The target is 3-oxoacyl-[acyl-carrier-protein] reductase FabG from Bacillales.

Target sequence: MKRLTNKIAIVTGASRVNGIGTAICRELAREGADIFFTHWSKYDRMMNYFIEDDSDWSQHLMKEIRSLGVRCESMELDLSQPDAQGKLLDEVHEKLGSPSILVNNATHSRARQIT

Starting binder sequence: MSDDELSEEEQKKLAKALADFLAKAAGNGGKLRFKKGDEEITVDISKVKEAFSFKFDGVLIFNFVYSPTTIVSISIDAETGEVLQALLVEYDED

Folding the sequences together gives this model.
């Protein structure tokens, strides 16, 4: 019944509560995919908004996704670092297995910066 | 603040359309097939290098970058969440 059963999806850029990255995680999980998402706290933004602990939202999301009947793992990852992709793939392989879907949402402004 | 930001409702519509699109591709062995004249070009969804999205004039656009010369672009109606088209954009050196 679920079309993505046994698929593993990586979703980068799930840094915002109720942002596009978290919405993608939920919908892929509803289709049966195991989810690995990344999040990155911008320290200045958190201090400016007086937001609750960052760990609360990511753990809340993981719990929500797992309640849909799939595995879910995550990591805090600064995608600006040179070896971020390697670290991401290593962690995904260790925690869940071989990914088959990548949604790299953290580069949402790439077209704007290239032009 | 920014006209380029998607509302929570628009984000959900995009995510649902994207998940449906990827699920259909997974059912087809992870391949997307596109017509180029009389030819059929196949793109493997597992080979995505980057992805990005934006909104323009009531349309949500999601792009999968496979190489410097190959992008799959999916256009989604921001109001209904329906896929309007999926395009293969190919830059080649023929």

Nothing here was measured at the bench: every structure and every effect on binding came from a structure prediction model.

In step 1, Lys12Leu + Leu18Arg + Ala23Val + Glu50Ile was predicted to hinder binding. In the starting design, the binder's Leu18 rested on the target's Ile24, its Ala23 sat against Arg3, Leu4 and Glu31, and its Glu50 formed a salt bridge with Arg110. Lys12 only grazed the target. The variant could not be placed reliably, so there were no new contacts to inspect. Putting a charge against isoleucine and removing a salt bridge were both plausible costs, but the replacements could not be judged separately. The starting design remained the baseline.

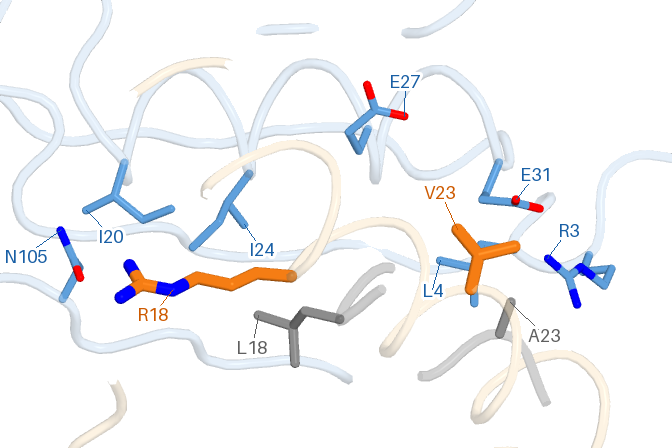
Ala23Val and Leu18Arg, laid onto the earlier pose near the target's Arg3, Leu4, Ile24 and Glu31, with old side chains in gray, new ones in orange and target residues in blue. In every panel, a dashed line is a polar contact in that particular model; the text counts only contacts that most of the models share.

Step 2 tried Ala23Gly alone, which was expected to weaken the complex. Alanine's methyl group had touched the target's Arg3, Leu4 and Glu31, and without it the model found no convincing binding arrangement. Glycine offers no side chain for packing and tends to loosen a helix, either of which may have mattered in this version of the binder. Alanine stayed.

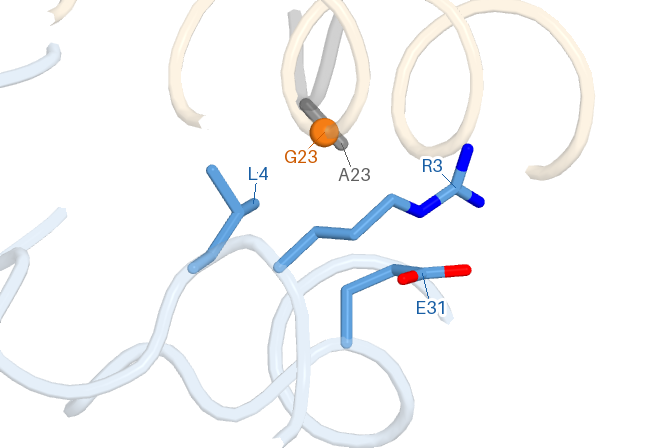
Ala23Gly beside the target's Arg3, Leu4 and Glu31.

In step 3, Asp3Glu + Lys12Val + Ala51Ile + Val59Leu came out as an affinity-enhancing change in the prediction. The visible difference centered on position 51, in the binder's third strand. Alanine there had only brushed the target's Asn104 and Asn105, whereas isoleucine packed against Val103 and made backbone-to-backbone hydrogen bonds with Leu102 and Asn104. The binder's Leu18 also reached Val103, and its Glu50 gained a hydrogen bond to Asn104.

Isoleucine is branched close to the backbone and favors an extended strand, so it may have helped the two chains pair as in a beta sheet. Positions 3 and 59 stayed out of steady contact, and position 12 remained marginal, though no variant isolated Ile51 as the cause. All four replacements entered the baseline.

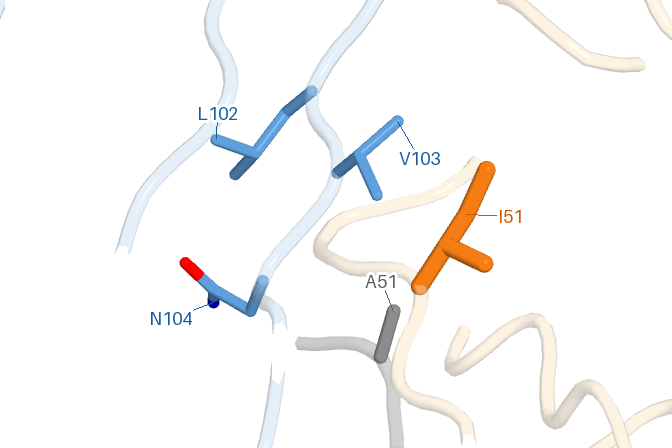
Ala51Ile alongside the target's Leu102, Val103 and Asn104.

With Leu6Ile + Ala23Leu in step 4, the modelled interaction suffered badly. The binder's Leu6, in the loop before the first helix, had made only glancing contact with the target's Ile20, while its Ala23 lay against Arg3 and Leu4. No dependable pose emerged for the variant. Leucine may have been too bulky for a spot that alanine filled, although the replacement at position 6 could have contributed. Neither was kept.

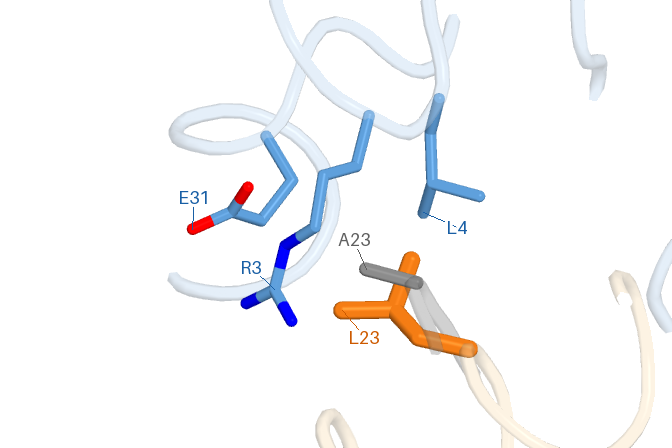
Ala23Leu near the target's Arg3, Leu4 and Glu31.

Step 5, Ala23Glu + Ala26Ile, was predicted to hinder binding severely. Both alanines were in the binder's first helix, Ala23 packed against the target's Arg3 and Leu4 and Ala26 lightly touching those residues and Lys7. A glutamate might seem a natural partner for that arginine, but the model could not settle on a complex. Crowding by two larger side chains was one possible explanation, and the baseline was unchanged.

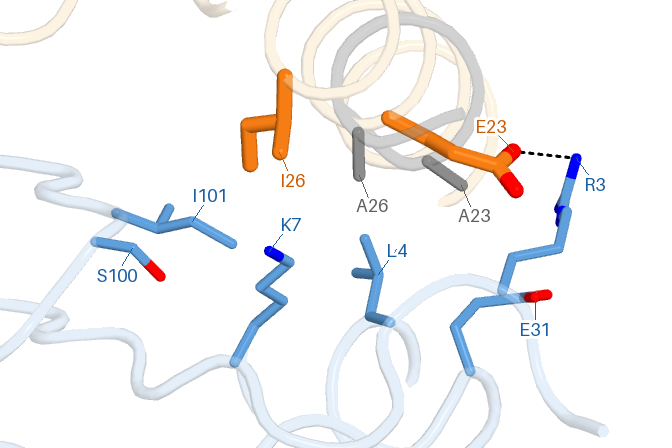
Ala23Glu and Ala26Ile with the target's Arg3, Leu4, Lys7 and Glu31.

In step 6, Leu6Glu + Ala23Ser + Ile51Tyr + Phe52Val was expected to weaken the complex. The set touched both the binder's helix and its strand: Ala23 had faced the target's Arg3 and Leu4, Ile51 had paired with Leu102 and Asn104, and Phe52 had leaned on Asn104. It also put a charge near the target's nonpolar Ile20. Tyrosine may have fitted poorly where isoleucine met Val103, but with no trustworthy pose the loss could not be traced to one position. The set was dropped.

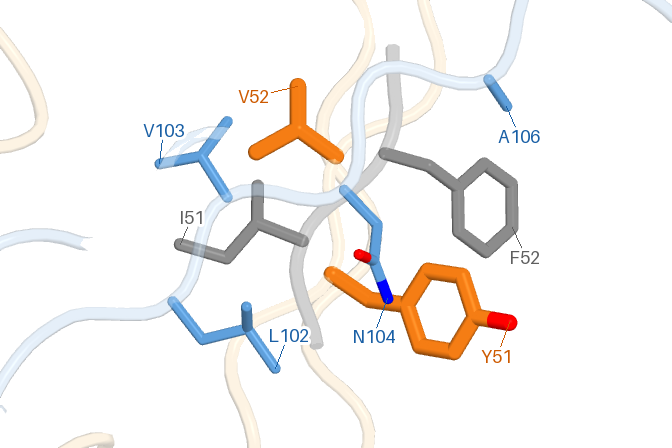
Ile51Tyr and Phe52Val, laid onto the earlier pose beside the target's Leu102, Val103 and Asn104.

Asp94Val, in step 7, was computed to be essentially affinity-neutral. This residue at the binder's C-terminus had no lasting contact with the target as either aspartate or valine. The pose did shift, and the binder's Ile51 lost its backbone hydrogen bond to the target's Leu102, but the overall result hardly moved. Asp94 was retained.

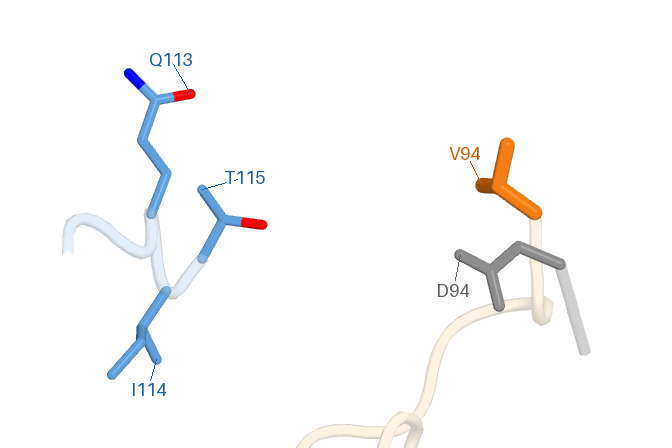
Asp94Val with the target's Gln113, Ile114 and Thr115.

In step 8, the predicted interaction between the target and the Ala19Asn variant suffered greatly. The binder's Ala19 had nestled against Glu27 and Leu28 on the target's helix, and this lone replacement left the model without a credible complex. Closely packed helices often need a small residue where they meet. Asparagine is larger, polar and a poorer helix former, so it probably suited neither the space nor the binder's backbone. Ala19 stayed.

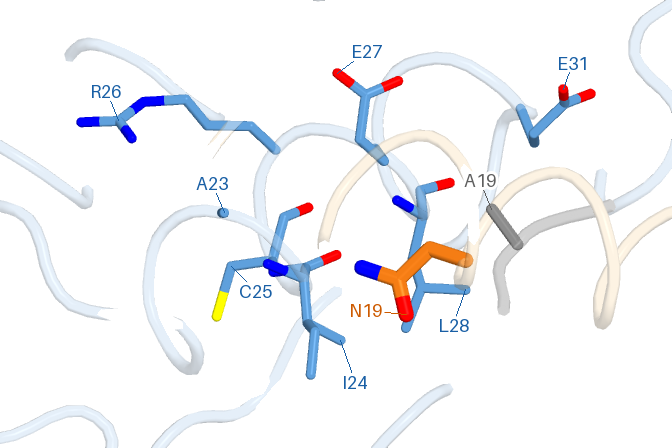
Ala19Asn, laid onto the earlier pose facing the target's Ile24, Glu27, Leu28 and Glu31.

Step 9 combined Asp20Phe + Ala23Gly, and the pair was predicted to help binding greatly. The binder's Asp20 gave up its salt bridge with the target's Arg3, and the phenylalanine made no steady contact in its place. At position 23, packing against Arg3 and Leu4 gave way to a hydrogen bond from the glycine backbone to Arg3, and the binder shifted on the target.

The same glycine had been unfavorable in step 2, so its effect apparently depended on context. It now had both Phe20 and the step 3 replacements around it. Perhaps releasing the salt bridge and removing the methyl group together let the helix settle into a better position, but neither replacement could claim the gain alone. Both joined the baseline.

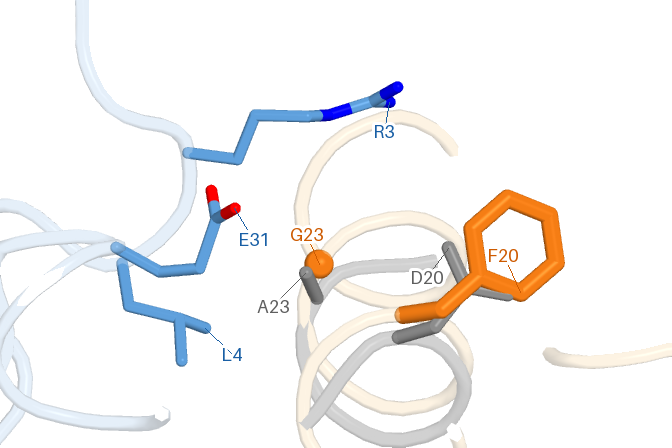
Ala23Gly and Asp20Phe near the target's Arg3, Leu4 and Glu31.

In step 10, Leu6Met was expected to strengthen the complex. The binder's Leu6 by now packed against the target's Ile20, and methionine did the same, so the contacts alone did not explain the gain. Methionine is unbranched and flexible while still nonpolar, which may have let it fit the isoleucine more closely. Met6 was carried forward.

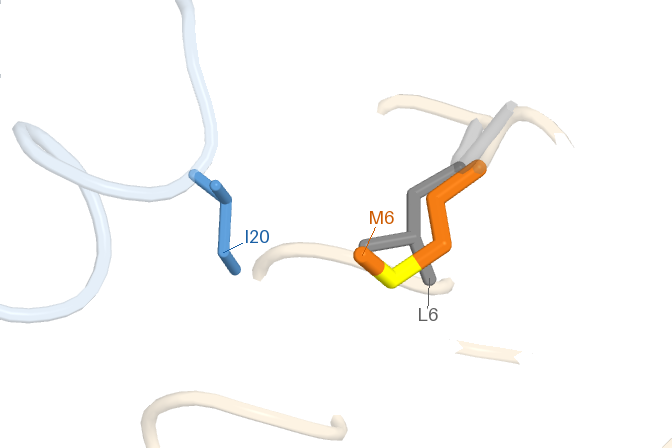
Leu6Met next to the target's Ile20.

Step 11, Ala19Tyr + Lys24Trp + Glu50Leu + Ile51Thr, sharply reduced predicted affinity. In the baseline, the binder's Ala19 lay against the target's Glu27, and Lys24 just reached Arg3. Glu50 packed against Leu102 and hydrogen-bonded to Asn104, beside the strand pairing at Ile51. The variant had no reliable pose. A large ring at position 19 fitted the crowding suspected in step 8, but leucine also removed a hydrogen-bonding side chain, and threonine offered less nonpolar surface to the target's Val103. None was adopted.

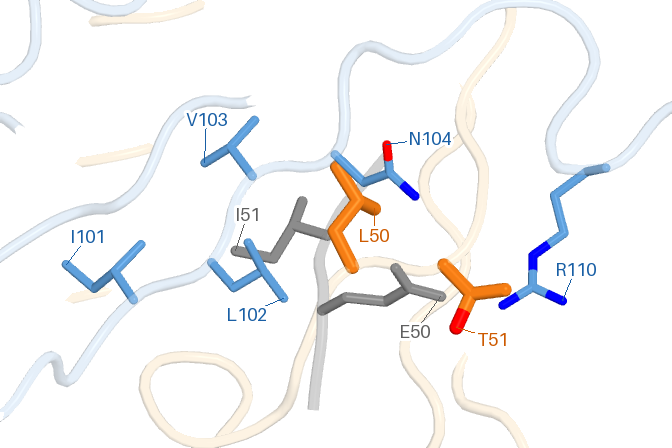
Ile51Thr and Glu50Leu, laid onto the earlier pose along the target's Leu102, Val103, Asn104 and Arg110.

With Phe52Val in step 12, the modelled interaction was largely unaffected. The binder's phenylalanine had packed against the target's Asn104, which the shorter valine scarcely reached. That ring contact therefore seemed to contribute little, and this replacement was unlikely to explain step 6 by itself. With nothing gained, Phe52 stayed.

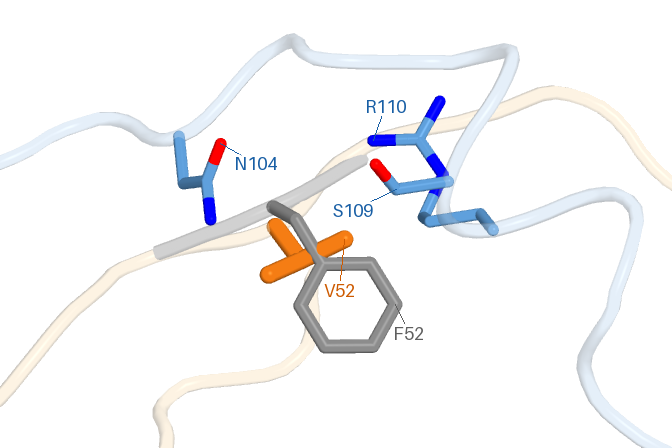
Phe52Val near the target's Asn104, Ser109 and Arg110.

Step 13 tried Phe52Met, which was predicted to be binding-neutral. Methionine traded the contact with the target's Asn104 for packing against Arg110, whose long side chain offers some nonpolar surface. Aromatic, branched and flexible hydrophobic residues had thus all performed similarly here, suggesting a tolerant position. The baseline kept phenylalanine.

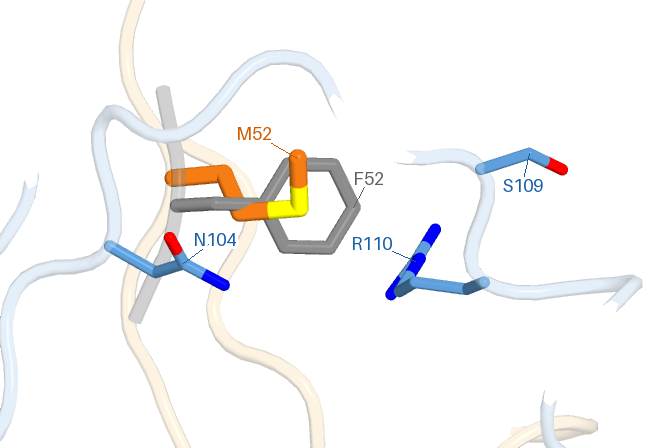
Phe52Met among the target's Asn104, Ser109 and Arg110.

In step 14, Gln11Tyr + Leu14Met + Ala19Met + Val65Asp was expected to weaken the complex considerably. Three of these lay along the binder's helix, where Gln11 had met the target's Gly19 and Ile20, Leu14 had covered Ile20 and Ile24, and Ala19 had touched Glu27. The model could no longer dock the binder with confidence. Enlarging position 19 was again a suspect. Val65 had no steady target contact, but aspartate is a poor strand former and might have disturbed the binder's own fold. The baseline stood.

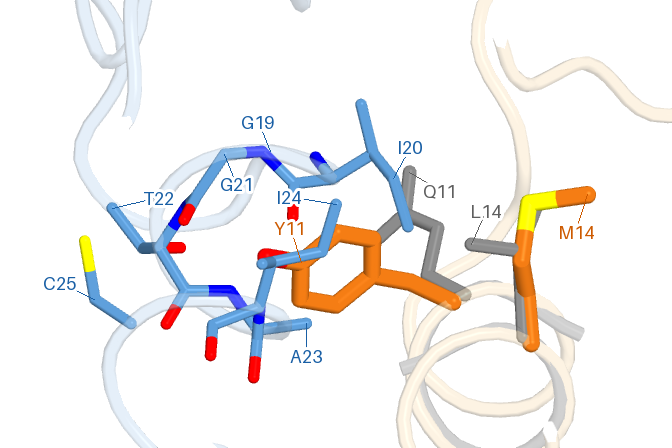
Gln11Tyr and Leu14Met, laid onto the earlier pose by the target's Gly19, Ile20 and Ile24.

Step 15, Met1Glu + Leu14Phe + Phe52Tyr + Val65Tyr, produced a large drop in computed affinity. The binder's Leu14 had spanned the target's Ile20 and Ile24, but phenylalanine kept only Ile20. Tyr52 packed against the target's Ala106 instead of Asn104, while positions 1 and 65 remained out of steady contact. A new hydrogen bond from the binder's Gln11 to the backbone of the target's Asn18 did not rescue the result. Given the earlier tolerance at position 52, poorer packing at position 14 was a reasonable but unproven explanation. The set was discarded.

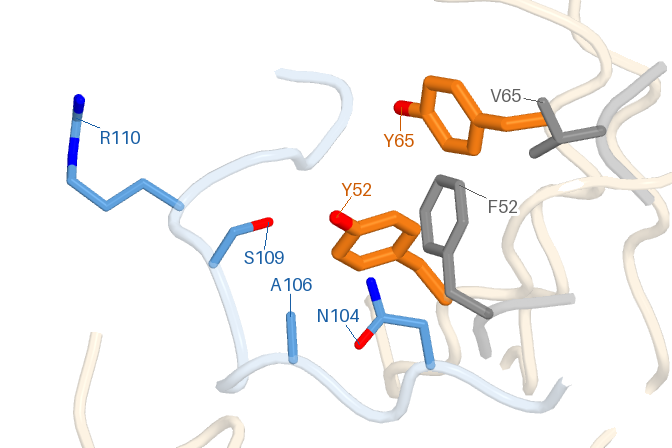
Phe52Tyr and Val65Tyr with the target's Asn104, Ala106, Ser109 and Arg110.

In step 16, the predicted interaction with the Glu8Leu + Lys49Thr variant suffered heavily. Leucine at binder position 8 gained a faint contact with the target's Asn18 where glutamate had none, and threonine at position 49 skimmed Leu102 just as lysine had. These small differences did not account for so large a loss. Both charged residues were retained.

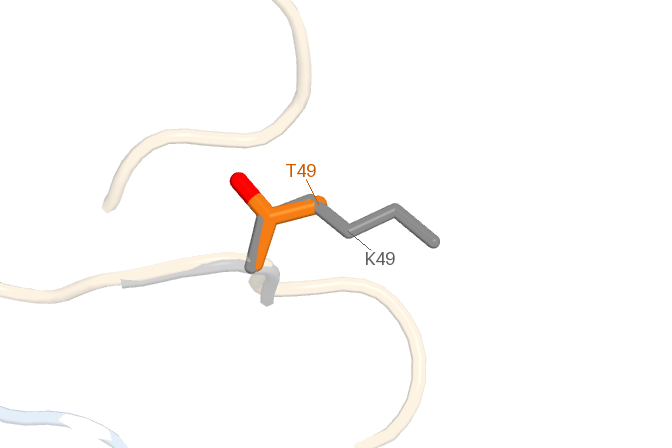
Lys49Thr, with no target residue close enough to be drawn.

Lys24Glu, in step 17, was expected to leave the complex about as strong as before. The binder's lysine had only grazed the target's Arg3, and glutamate formed a salt bridge with it. The charge match looked attractive, but exposed salt bridges often gain little over the interactions each partner already makes with water. Lys24 stayed.

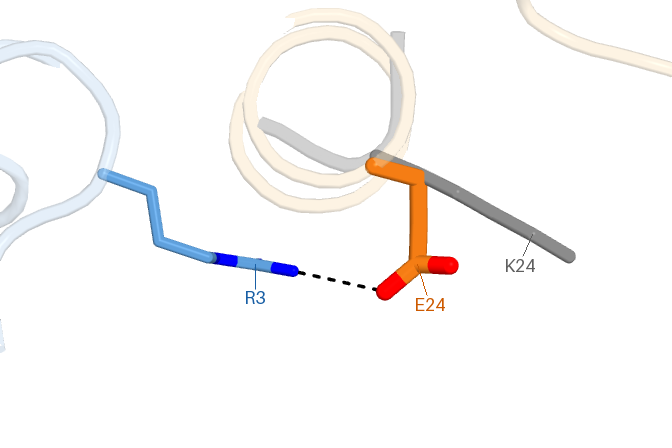
Lys24Glu beside the target's Arg3.

In step 18, Ser7Thr was computed to be affinity-neutral. Neither residue at this binder loop position held a contact with the target, so the added methyl group apparently had nothing to pack against. Serine was kept.

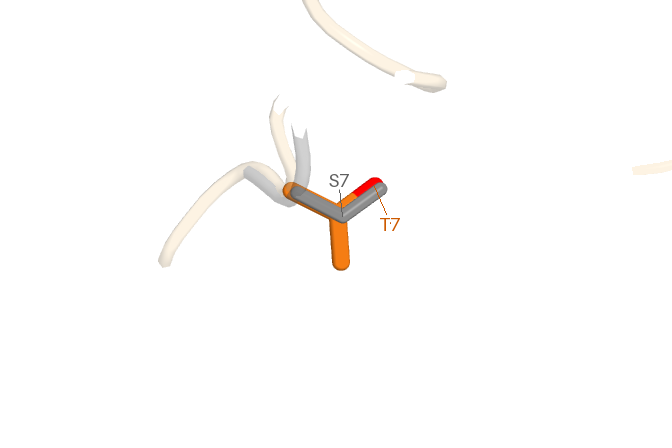
Ser7Thr, with no target residue near enough to be shown.

The best design overall was the baseline reached in step 10, carrying Asp3Glu + Leu6Met + Lys12Val + Asp20Phe + Ala23Gly + Ala51Ile + Val59Leu. It was predicted to bind far better than the starting design, with a confidently modelled interface.

Final binder sequence: MSEDEMSEEEQVKLAKALAFFLGKAAGNGGKLRFKKGDEEITVDISKVKEIFSFKFDGLLIFNFVYSPTTIVSISIDAETGEVLQALLVEYDED

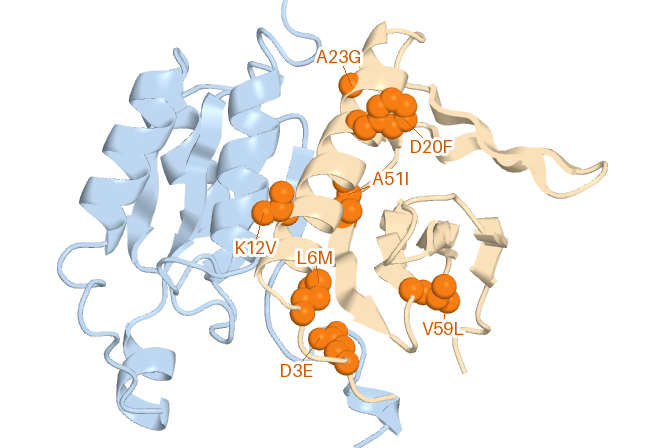
The whole final complex, with the target in pale blue, the binder in pale orange and the side chains that differ from the start as orange spheres.

For this target, the predictions favored a binder helix with a close-fitting, mostly nonpolar face. Met6, Gln11 and Leu14 gathered around the target's Ile20, Leu14 and Leu18 covered Ile24, and Leu22 met Leu4 and Ile101. Methionine was preferred to leucine at position 6. The binder's small Ala15 and Ala19, together with Lys16, lay against the target's Glu27. Gly23 offered its backbone to the target's Arg3, an arrangement favored only in the design that also carried Phe20 and the step 3 replacements.

The predictions also favored a binder strand paired with the target's Leu102 to Asn104. There, hydrophobic Ile51 supplied backbone hydrogen bonds and packed against Val103, Glu50 hydrogen-bonded to Asn104, and position 52 accepted several nonpolar side chains.

The clearest thing to avoid was outgrowing alanine at binder position 19 or 23. Every such variant fared worse in the model, although only Ala19Asn was tested alone. Sets that replaced Leu14, Leu18 or Ile51 also lost ground, as did the pair that replaced Glu8 and Lys49, while adding a salt bridge to the target's Arg3 brought no predicted benefit.